User: What surface does this antibody Fv cover on its target, a helix-turn-helix domain-containing protein from Microbacteriaceae?

Target: MEALAHVEVTPAFLTQAEVAVLLGVPERTLEGWRLTKSGPPWLKFGRHVKYDRVDVLAWAREQRRG

Starting design: VH: QVQLVQSGAEVKKPGSSVKVSCKASGGSISKYILSWVRQAPGQGLEWMGWIFQSVNMINYAQKFQGRVIITADESSNTAYMELNSLKSEDTAVYYCAKHQTFYDSDDDDYGNRALDIWGQGTMVTVSS VL: DIVLTQTPLSLPVSLGDQASISCRSSQSLLDFFGHKNLHWYLQKPGQSPKLLIYKVSNRASGVPDRFSGSGSGTDFTLKISRVEAEDLGVYFCSQNVFFIPQTFGAGTKLELK

Folding the sequences together gives this model.
Amino acid sequence: MEALAHVEVTPAFLTQAEVAVLLGVPERTLEGWRLTKSGPPWLKFGRHVKYDRVDVLAWAREQRRG
Amino acid sequence: QVQLVQSGAEVKKPGSSVKVSCKASGGSISKYILSWVRQAPGQGLEWMGWIFQSVNMINYAQKFQGRVIITADESSNTAYMELNSLKSEDTAVYYCAKHQTFYDSDDDDYGNRALDIWGQGTMVTVSS
Amino acid sequence: DIVLTQTPLSLPVSLGDQASISCRSSQSLLDFFGHKNLHWYLQKPGQSPKLLIYKVSNRASGVPDRFSGSGSGTDFTLKISRVEAEDLGVYFCSQNVFFIPQTFGAGTKLELK
């Protein structure tokens, strides 16, 4: 958690659309990855899919081929 | 079509600060990642950092960490880059540039992250 | 950081020549999809850089088919089949591998003999 002096709170969870922008992929790719459990980790908040910001970044970092 | 228009040229003294603006039109800056890149006269391109405003995510190049502040204001659709403690070596043209999104390519769309739209550049001259 | 080494730094040509510019990466540029995140930009005199080729070989919108990109391993090439006057300027390769600081080659100036 950041120390704050009138700074906006950083969202802990990202929408599918935001993850799509961040990773440079279509939303339908994220949907397919959820079905095959091959993309970033995700959660359900009721009927909505969310992605934990830290988990997405960690997953993305692990995808670098080398 | 997104367009990026930057603030005008500035002449600054060493030790001062500069804040360059980058106003977007044709789309919200909250929907894509925006980078700042500079080019010293007669030299190559140097990435400074990027911002993804909607998730308040900012990444700075190590060289500029502690001197650069990148912000964005969704209500004015404008991003800003502030560079502090200016030195003569900071004399350069400063560009804002948009990262590709899924919707910005003509082919298979996967993993598109190149800088597809650039502002016109802002010359910052640092001299005593 | 990933270092991109461009050769040559200056490429004198006559109009109509074929031109070839090399970019070598110090590290792999592969992403999860198996694409190499190597891009090419053209900066004409007095202008901002413009995206020319992304992910090695994909032409950006409006880029003529005389421009082509290719790569093998960490070695990448931009070719222009017939240089036209509007192609003169400085060409930069760049990488944007996720969570690696974005870097650029030093540039190749395509200029008339």

Expert: It covers a largely helical surface and the adjoining loops, where leucines, valines and a tryptophan lie among charged side chains. All structures and binding effects discussed here are computed, and none is measured. Numbering is sequential along each chain; binder residues carry VH or VL, and the rest belong to the target.

User: Does the variant with VH Ile33→Met, VH Tyr103→Lys and VL Phe32→Tyr lose affinity?

Expert: No, predicted affinity is preserved, and the starting design remains the parent, the one being built on. VH Met33 in CDR-H1 grazes Val21 and Leu22 just as isoleucine does, and VH position 103 makes no lasting contact either way. In CDR-L1, VL Tyr32 still rests against Gln63, trading a backbone hydrogen bond to Arg65 for one to Gln63.

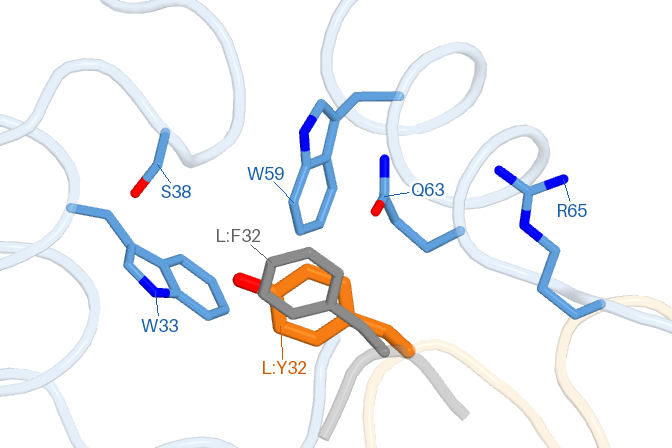
VL Phe32→Tyr, with the old side chain gray, the new one orange, and target residues including Trp59, Gln63 and Arg65 blue. Here and below, any dashes link polar atoms that lie close in one sampled model; a bond that most other predictions lack is treated as absent in the text.

User: What does VL Phe33→Leu do to affinity?

Expert: It raises predicted affinity greatly, and this design becomes the parent. Both side chains sit against target Val25 and Trp33, so the smaller, branched leucine may simply fit this hydrophobic spot better. Elsewhere, VH Met57 leaves Arg53 and VH Gly111 loses its backbone bond to Gly24, so the contacts alone don't explain the gain.

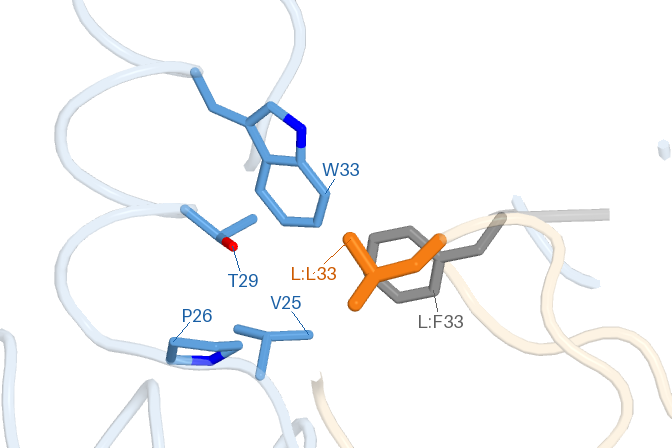
VL Phe33→Leu beside target Val25, Pro26, Thr29 and Trp33.

User: Are VH Met57→Thr, VL Phe98→Tyr and VL Ile100→Gln likely to make the binder stickier?

Expert: No, it is predicted to be far less sticky. In the parent, VH Met57 in CDR-H2 covers Leu22 and Leu57, while in CDR-L3, VL Phe98 covers Leu22, Leu23 and Ala60 and VL Ile100 brushes Arg64. The variant cannot be placed reliably, so its contacts are unknown. All three mutations add polarity, which probably suits this greasy patch poorly, though none can be singled out.

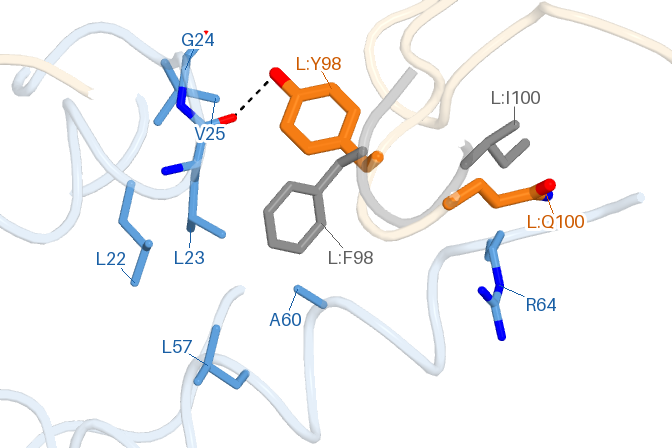
VL Phe98→Tyr and VL Ile100→Gln with target Leu22, Leu23, Ala60 and Arg64.

User: Would VH Asn56→Asp be a step backward?

Expert: Yes, modelled binding worsens. This CDR-H2 asparagine hydrogen-bonds to Thr10 and has a backbone bond with Arg53, whereas aspartate only skims Arg53. Aspartate is similar in shape but negatively charged, which may be unwelcome near target Glu8.

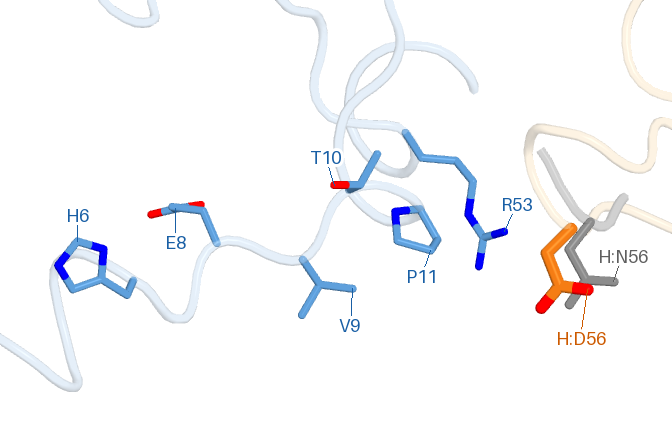
VH Asn56→Asp near target Glu8, Thr10 and Arg53.

User: Will VH Ser54→Val with VH Arg113→Tyr let the binder engage more strongly?

Expert: No, less strongly, according to the prediction. VH Ser54 in CDR-H2 hydrogen-bonds to Glu18, which valine can only lean on. VH Arg113 in CDR-H3 bonds to the Leu22 backbone, whereas tyrosine just grazes Gly24. Setting a nonpolar group against a carboxylate may be costly, but the two effects aren't separated.

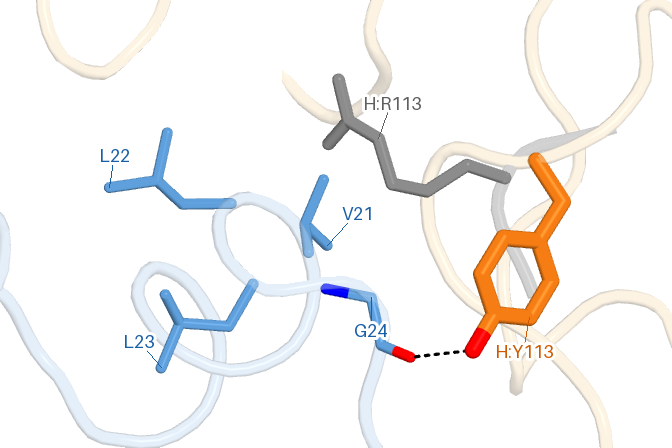
VH Arg113→Tyr alongside target Val21, Leu22, Leu23 and Gly24.

User: Is binding gained or reduced with VH Asn56→Thr and VL Ile100→Trp?

Expert: Reduced, as modelled. VH Thr56 keeps the backbone bond with Arg53 but loses the bond to Thr10. VL Trp100 lies against Arg64, which isoleucine hardly reaches, and CDR-H3 picks up contacts with Val21, Gly24 and Pro26. More contact need not mean a better design, and either mutation could be responsible.

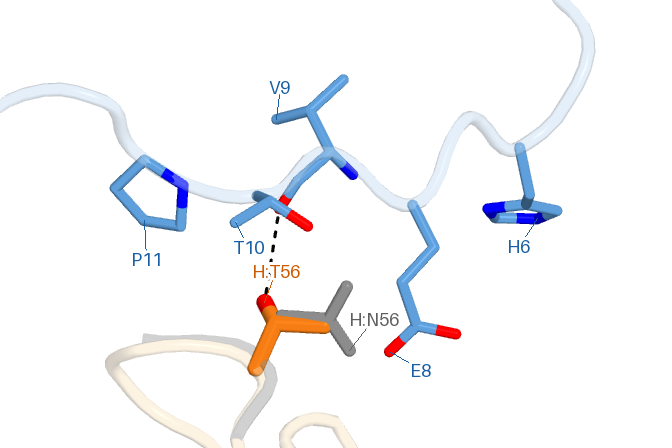
VH Asn56→Thr near target Glu8, Val9 and Thr10.

User: Does the variant with VH Phe102→Tyr, VH Tyr103→Ser and VH Arg113→Asn lose affinity?

Expert: No, it gains predicted affinity, and all three CDR-H3 mutations pass into the new parent. VH Tyr102 keeps the ring's hold on Val25 and Pro26 and adds Gly24. VH position 103 still has no stable contact, and VH Asn113 gives up the bond to Leu22, which is evidently dispensable here. The wider packing may help, as might a change in loop shape.

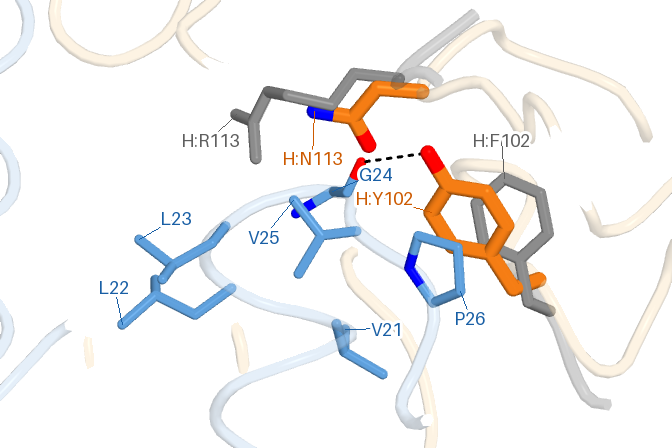
VH Phe102→Tyr and VH Arg113→Asn with target Leu22, Gly24, Val25 and Pro26.

User: What do VH Trp50→Phe and VH Ser54→Arg do to affinity?

Expert: They lower the computed affinity. The smaller ring at VH position 50 loses a faint touch on Leu22. VH Arg54 might look like a salt-bridge partner for Glu18, but it merely lies against it, and serine's hydrogen bond disappears. Either loss could matter.

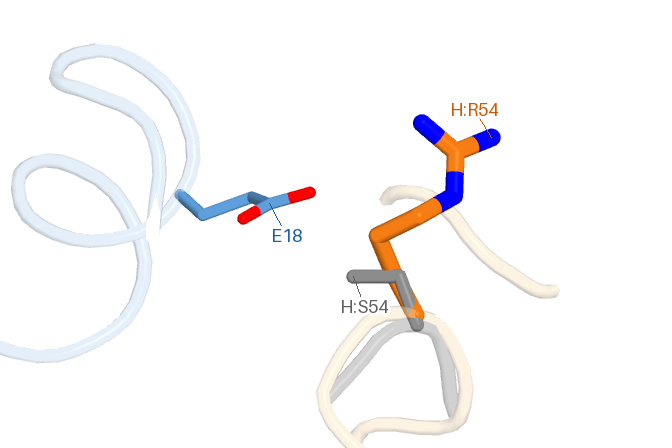
VH Ser54→Arg next to target Glu18.

User: Are VH Ile33→Pro and VL Phe99→Leu likely to make it stickier?

Expert: No, it is expected to be less sticky. VH Pro33 still meets Val21, and VL Leu99 in CDR-L3 still meets Ala60 and Arg61. Nearby, VL Phe98 gains Leu57 while VH Phe52 loses Glu18. Proline may strain the backbone or leucine may fill the space less well, but the contacts don't settle it.

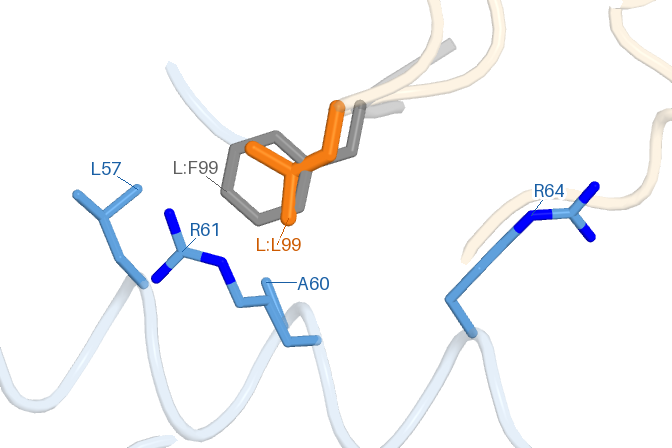
VL Phe99→Leu with target Leu57, Ala60, Arg61 and Arg64.

User: Would VH Asn56→Pro be a step backward?

Expert: No, the prediction is more like standing still, and the parent stays. Proline keeps the backbone bond with Arg53 but gives up asparagine's hydrogen bonds and packing with Glu8 and Thr10. Those bonds therefore seem inessential, and losing the one to Thr10 is unlikely to be the whole story for aspartate or threonine. Proline's rigidity, or new packing by VH Ser54 on Glu18 and VH Asn112 on Gly24, may compensate.

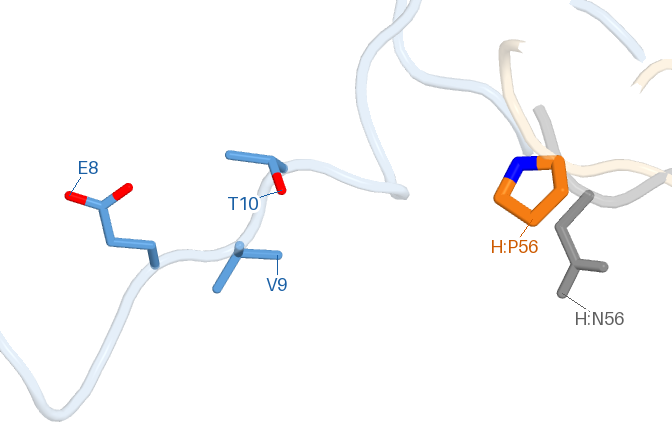
VH Asn56→Pro beside target Glu8, Val9 and Thr10.

User: Will VH His99→Arg with VH Tyr102→Pro let it engage more strongly?

Expert: Yes, more strongly in the model, and this design becomes the parent. VH Arg99 just reaches Leu22, where histidine has no lasting contact. VH Pro102 keeps Val25 and Pro26 and exchanges Gly24 for Ala20, so this spot doesn't require an aromatic ring. Proline may also stiffen CDR-H3, although the credit belongs to the pair.

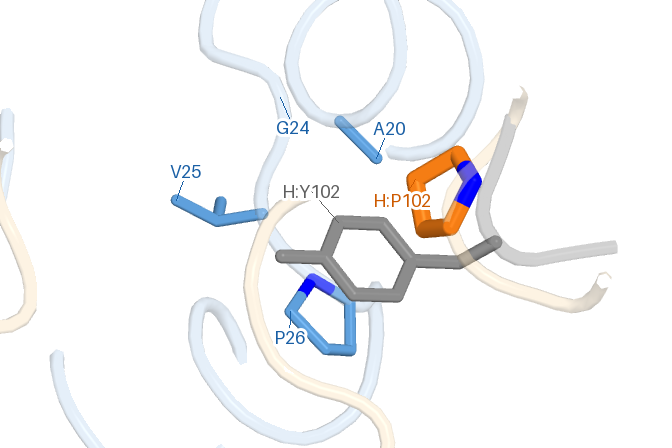
VH Tyr102→Pro with target Ala20, Gly24, Val25 and Pro26.

User: Is binding gained or reduced with VH Tyr32→Phe?

Expert: Neither; predicted binding is essentially unchanged, and the parent is kept. Either ring at this CDR-H1 position only brushes Val21, which suggests that the hydroxyl contributes little.

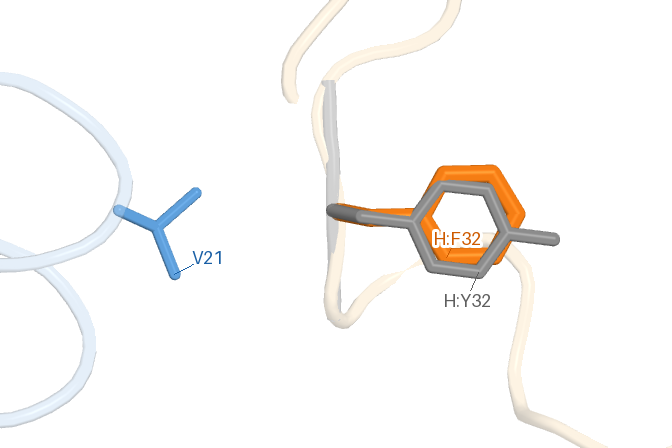
VH Tyr32→Phe near target Val21.

User: Does the variant with VH Ser54→Tyr, VH Asp109→Glu and VL Phe32→Thr lose affinity?

Expert: Yes, a large loss is predicted. In the parent, VL Phe32 spreads across Leu23, Trp59, Ala60 and Gln63; threonine holds only Gln63, despite hydrogen-bonding to it. VH position 54 stays marginal at Glu18, and VH Glu109 loses aspartate's faint contact with Pro26 and Arg28. VL Leu33 also leaves Val25, and VH Asn56 loses its bond to Thr10. Lost aromatic packing is a plausible cause, though it isn't isolated.

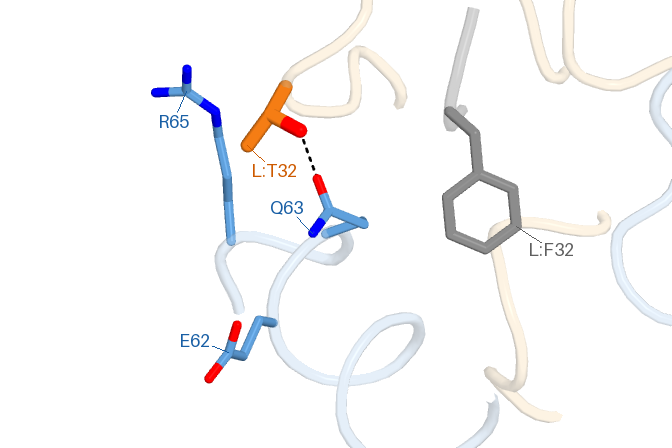
VL Phe32→Thr near target Glu62, Gln63 and Arg65, with the old binder laid onto the new pose.

User: What do VH Ile33→Ala, VH Asp108→Glu and VL Leu33→Phe do to affinity?

Expert: They lower predicted affinity sharply. In the parent, VH Ile33 rests on Val21, VH Asp108 skims Arg28, and VL Leu33 fits against target Val25 and Trp33. No trustworthy arrangement emerges for the variant. Undoing the favorable leucine mutation probably contributes, and alanine may be too short for Val21, but their shares are unknown.

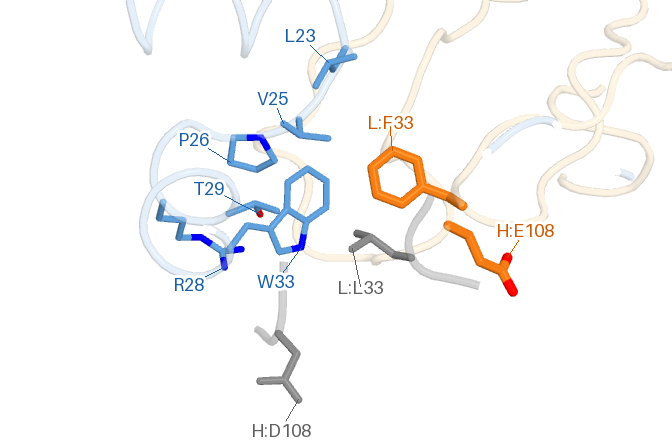
VL Leu33→Phe and VH Asp108→Glu with target Val25, Arg28 and Trp33.

User: Are VH Phe52→Lys and VH Ser54→Glu likely to make it stickier?

Expert: No, far less sticky, by prediction. VH Phe52 in CDR-H2 spans Glu18, Val21 and Leu22, whereas lysine retains only Val21. VH Glu54 loses serine's light touch on Pro11 and Glu18. The binder shifts, pulling VH Ile33 off Val21 and VH Val55 off Leu14 and Glu18. Charge on a hydrophobic patch and an acid near Glu18 could both be to blame.

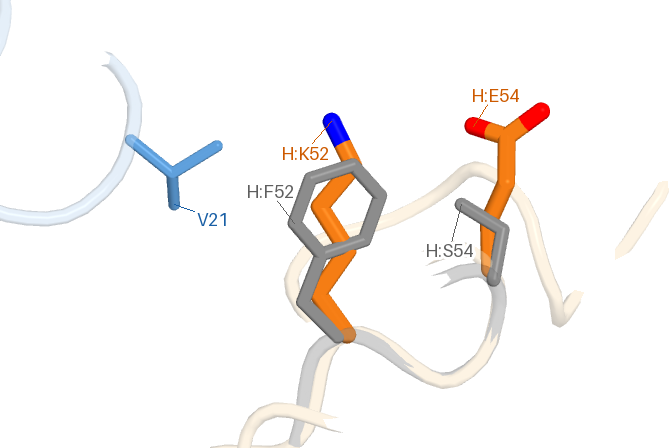
VH Phe52→Lys and VH Ser54→Glu near target Val21, with the old binder laid onto the new pose.

User: Which design comes out best overall?

Expert: The current parent, which differs from the start by VL Phe33→Leu, VH His99→Arg, VH Phe102→Pro, VH Tyr103→Ser and VH Arg113→Asn. It is predicted to bind far better than the starting design, with moderate confidence in the modelled interface.

Its sequence: VH: QVQLVQSGAEVKKPGSSVKVSCKASGGSISKYILSWVRQAPGQGLEWMGWIFQSVNMINYAQKFQGRVIITADESSNTAYMELNSLKSEDTAVYYCAKRQTPSDSDDDDYGNNALDIWGQGTMVTVSS VL: DIVLTQTPLSLPVSLGDQASISCRSSQSLLDFLGHKNLHWYLQKPGQSPKLLIYKVSNRASGVPDRFSGSGSGTDFTLKISRVEAEDLGVYFCSQNVFFIPQTFGAGTKLELK

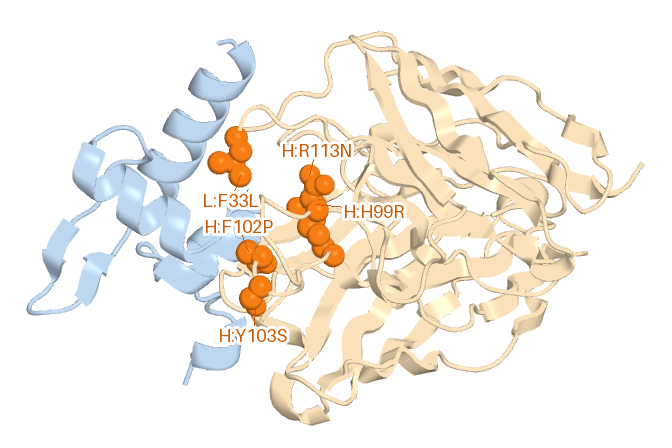
The whole final complex, with the target pale blue, the binder pale orange and side chains that differ from the start as orange spheres.

User: What does this target want from a binder?

Expert: The predictions favor hydrophobic cover over Val21, Leu22, Leu23, Leu57 and Ala60, supplied by aromatic VH Phe52, VL Phe32, VL Phe98 and VL Phe99 together with VH Ile33 and VH Met57. Against target Val25 and Trp33, they clearly prefer leucine to phenylalanine at VL position 33. Around Pro26, they favor compact VH Pro102, in company with VH Arg99. At the polar edge, they favor small VH Ser54 beside Glu18, and asparagine or proline at VH position 56.

They argue against aspartate at VH position 56 and, with the caution due to combined mutations, against larger residues at VH position 54 and polar or charged replacements in the hydrophobic center. Extra bulk or hydrogen bonds alone are no guarantee of better predicted binding.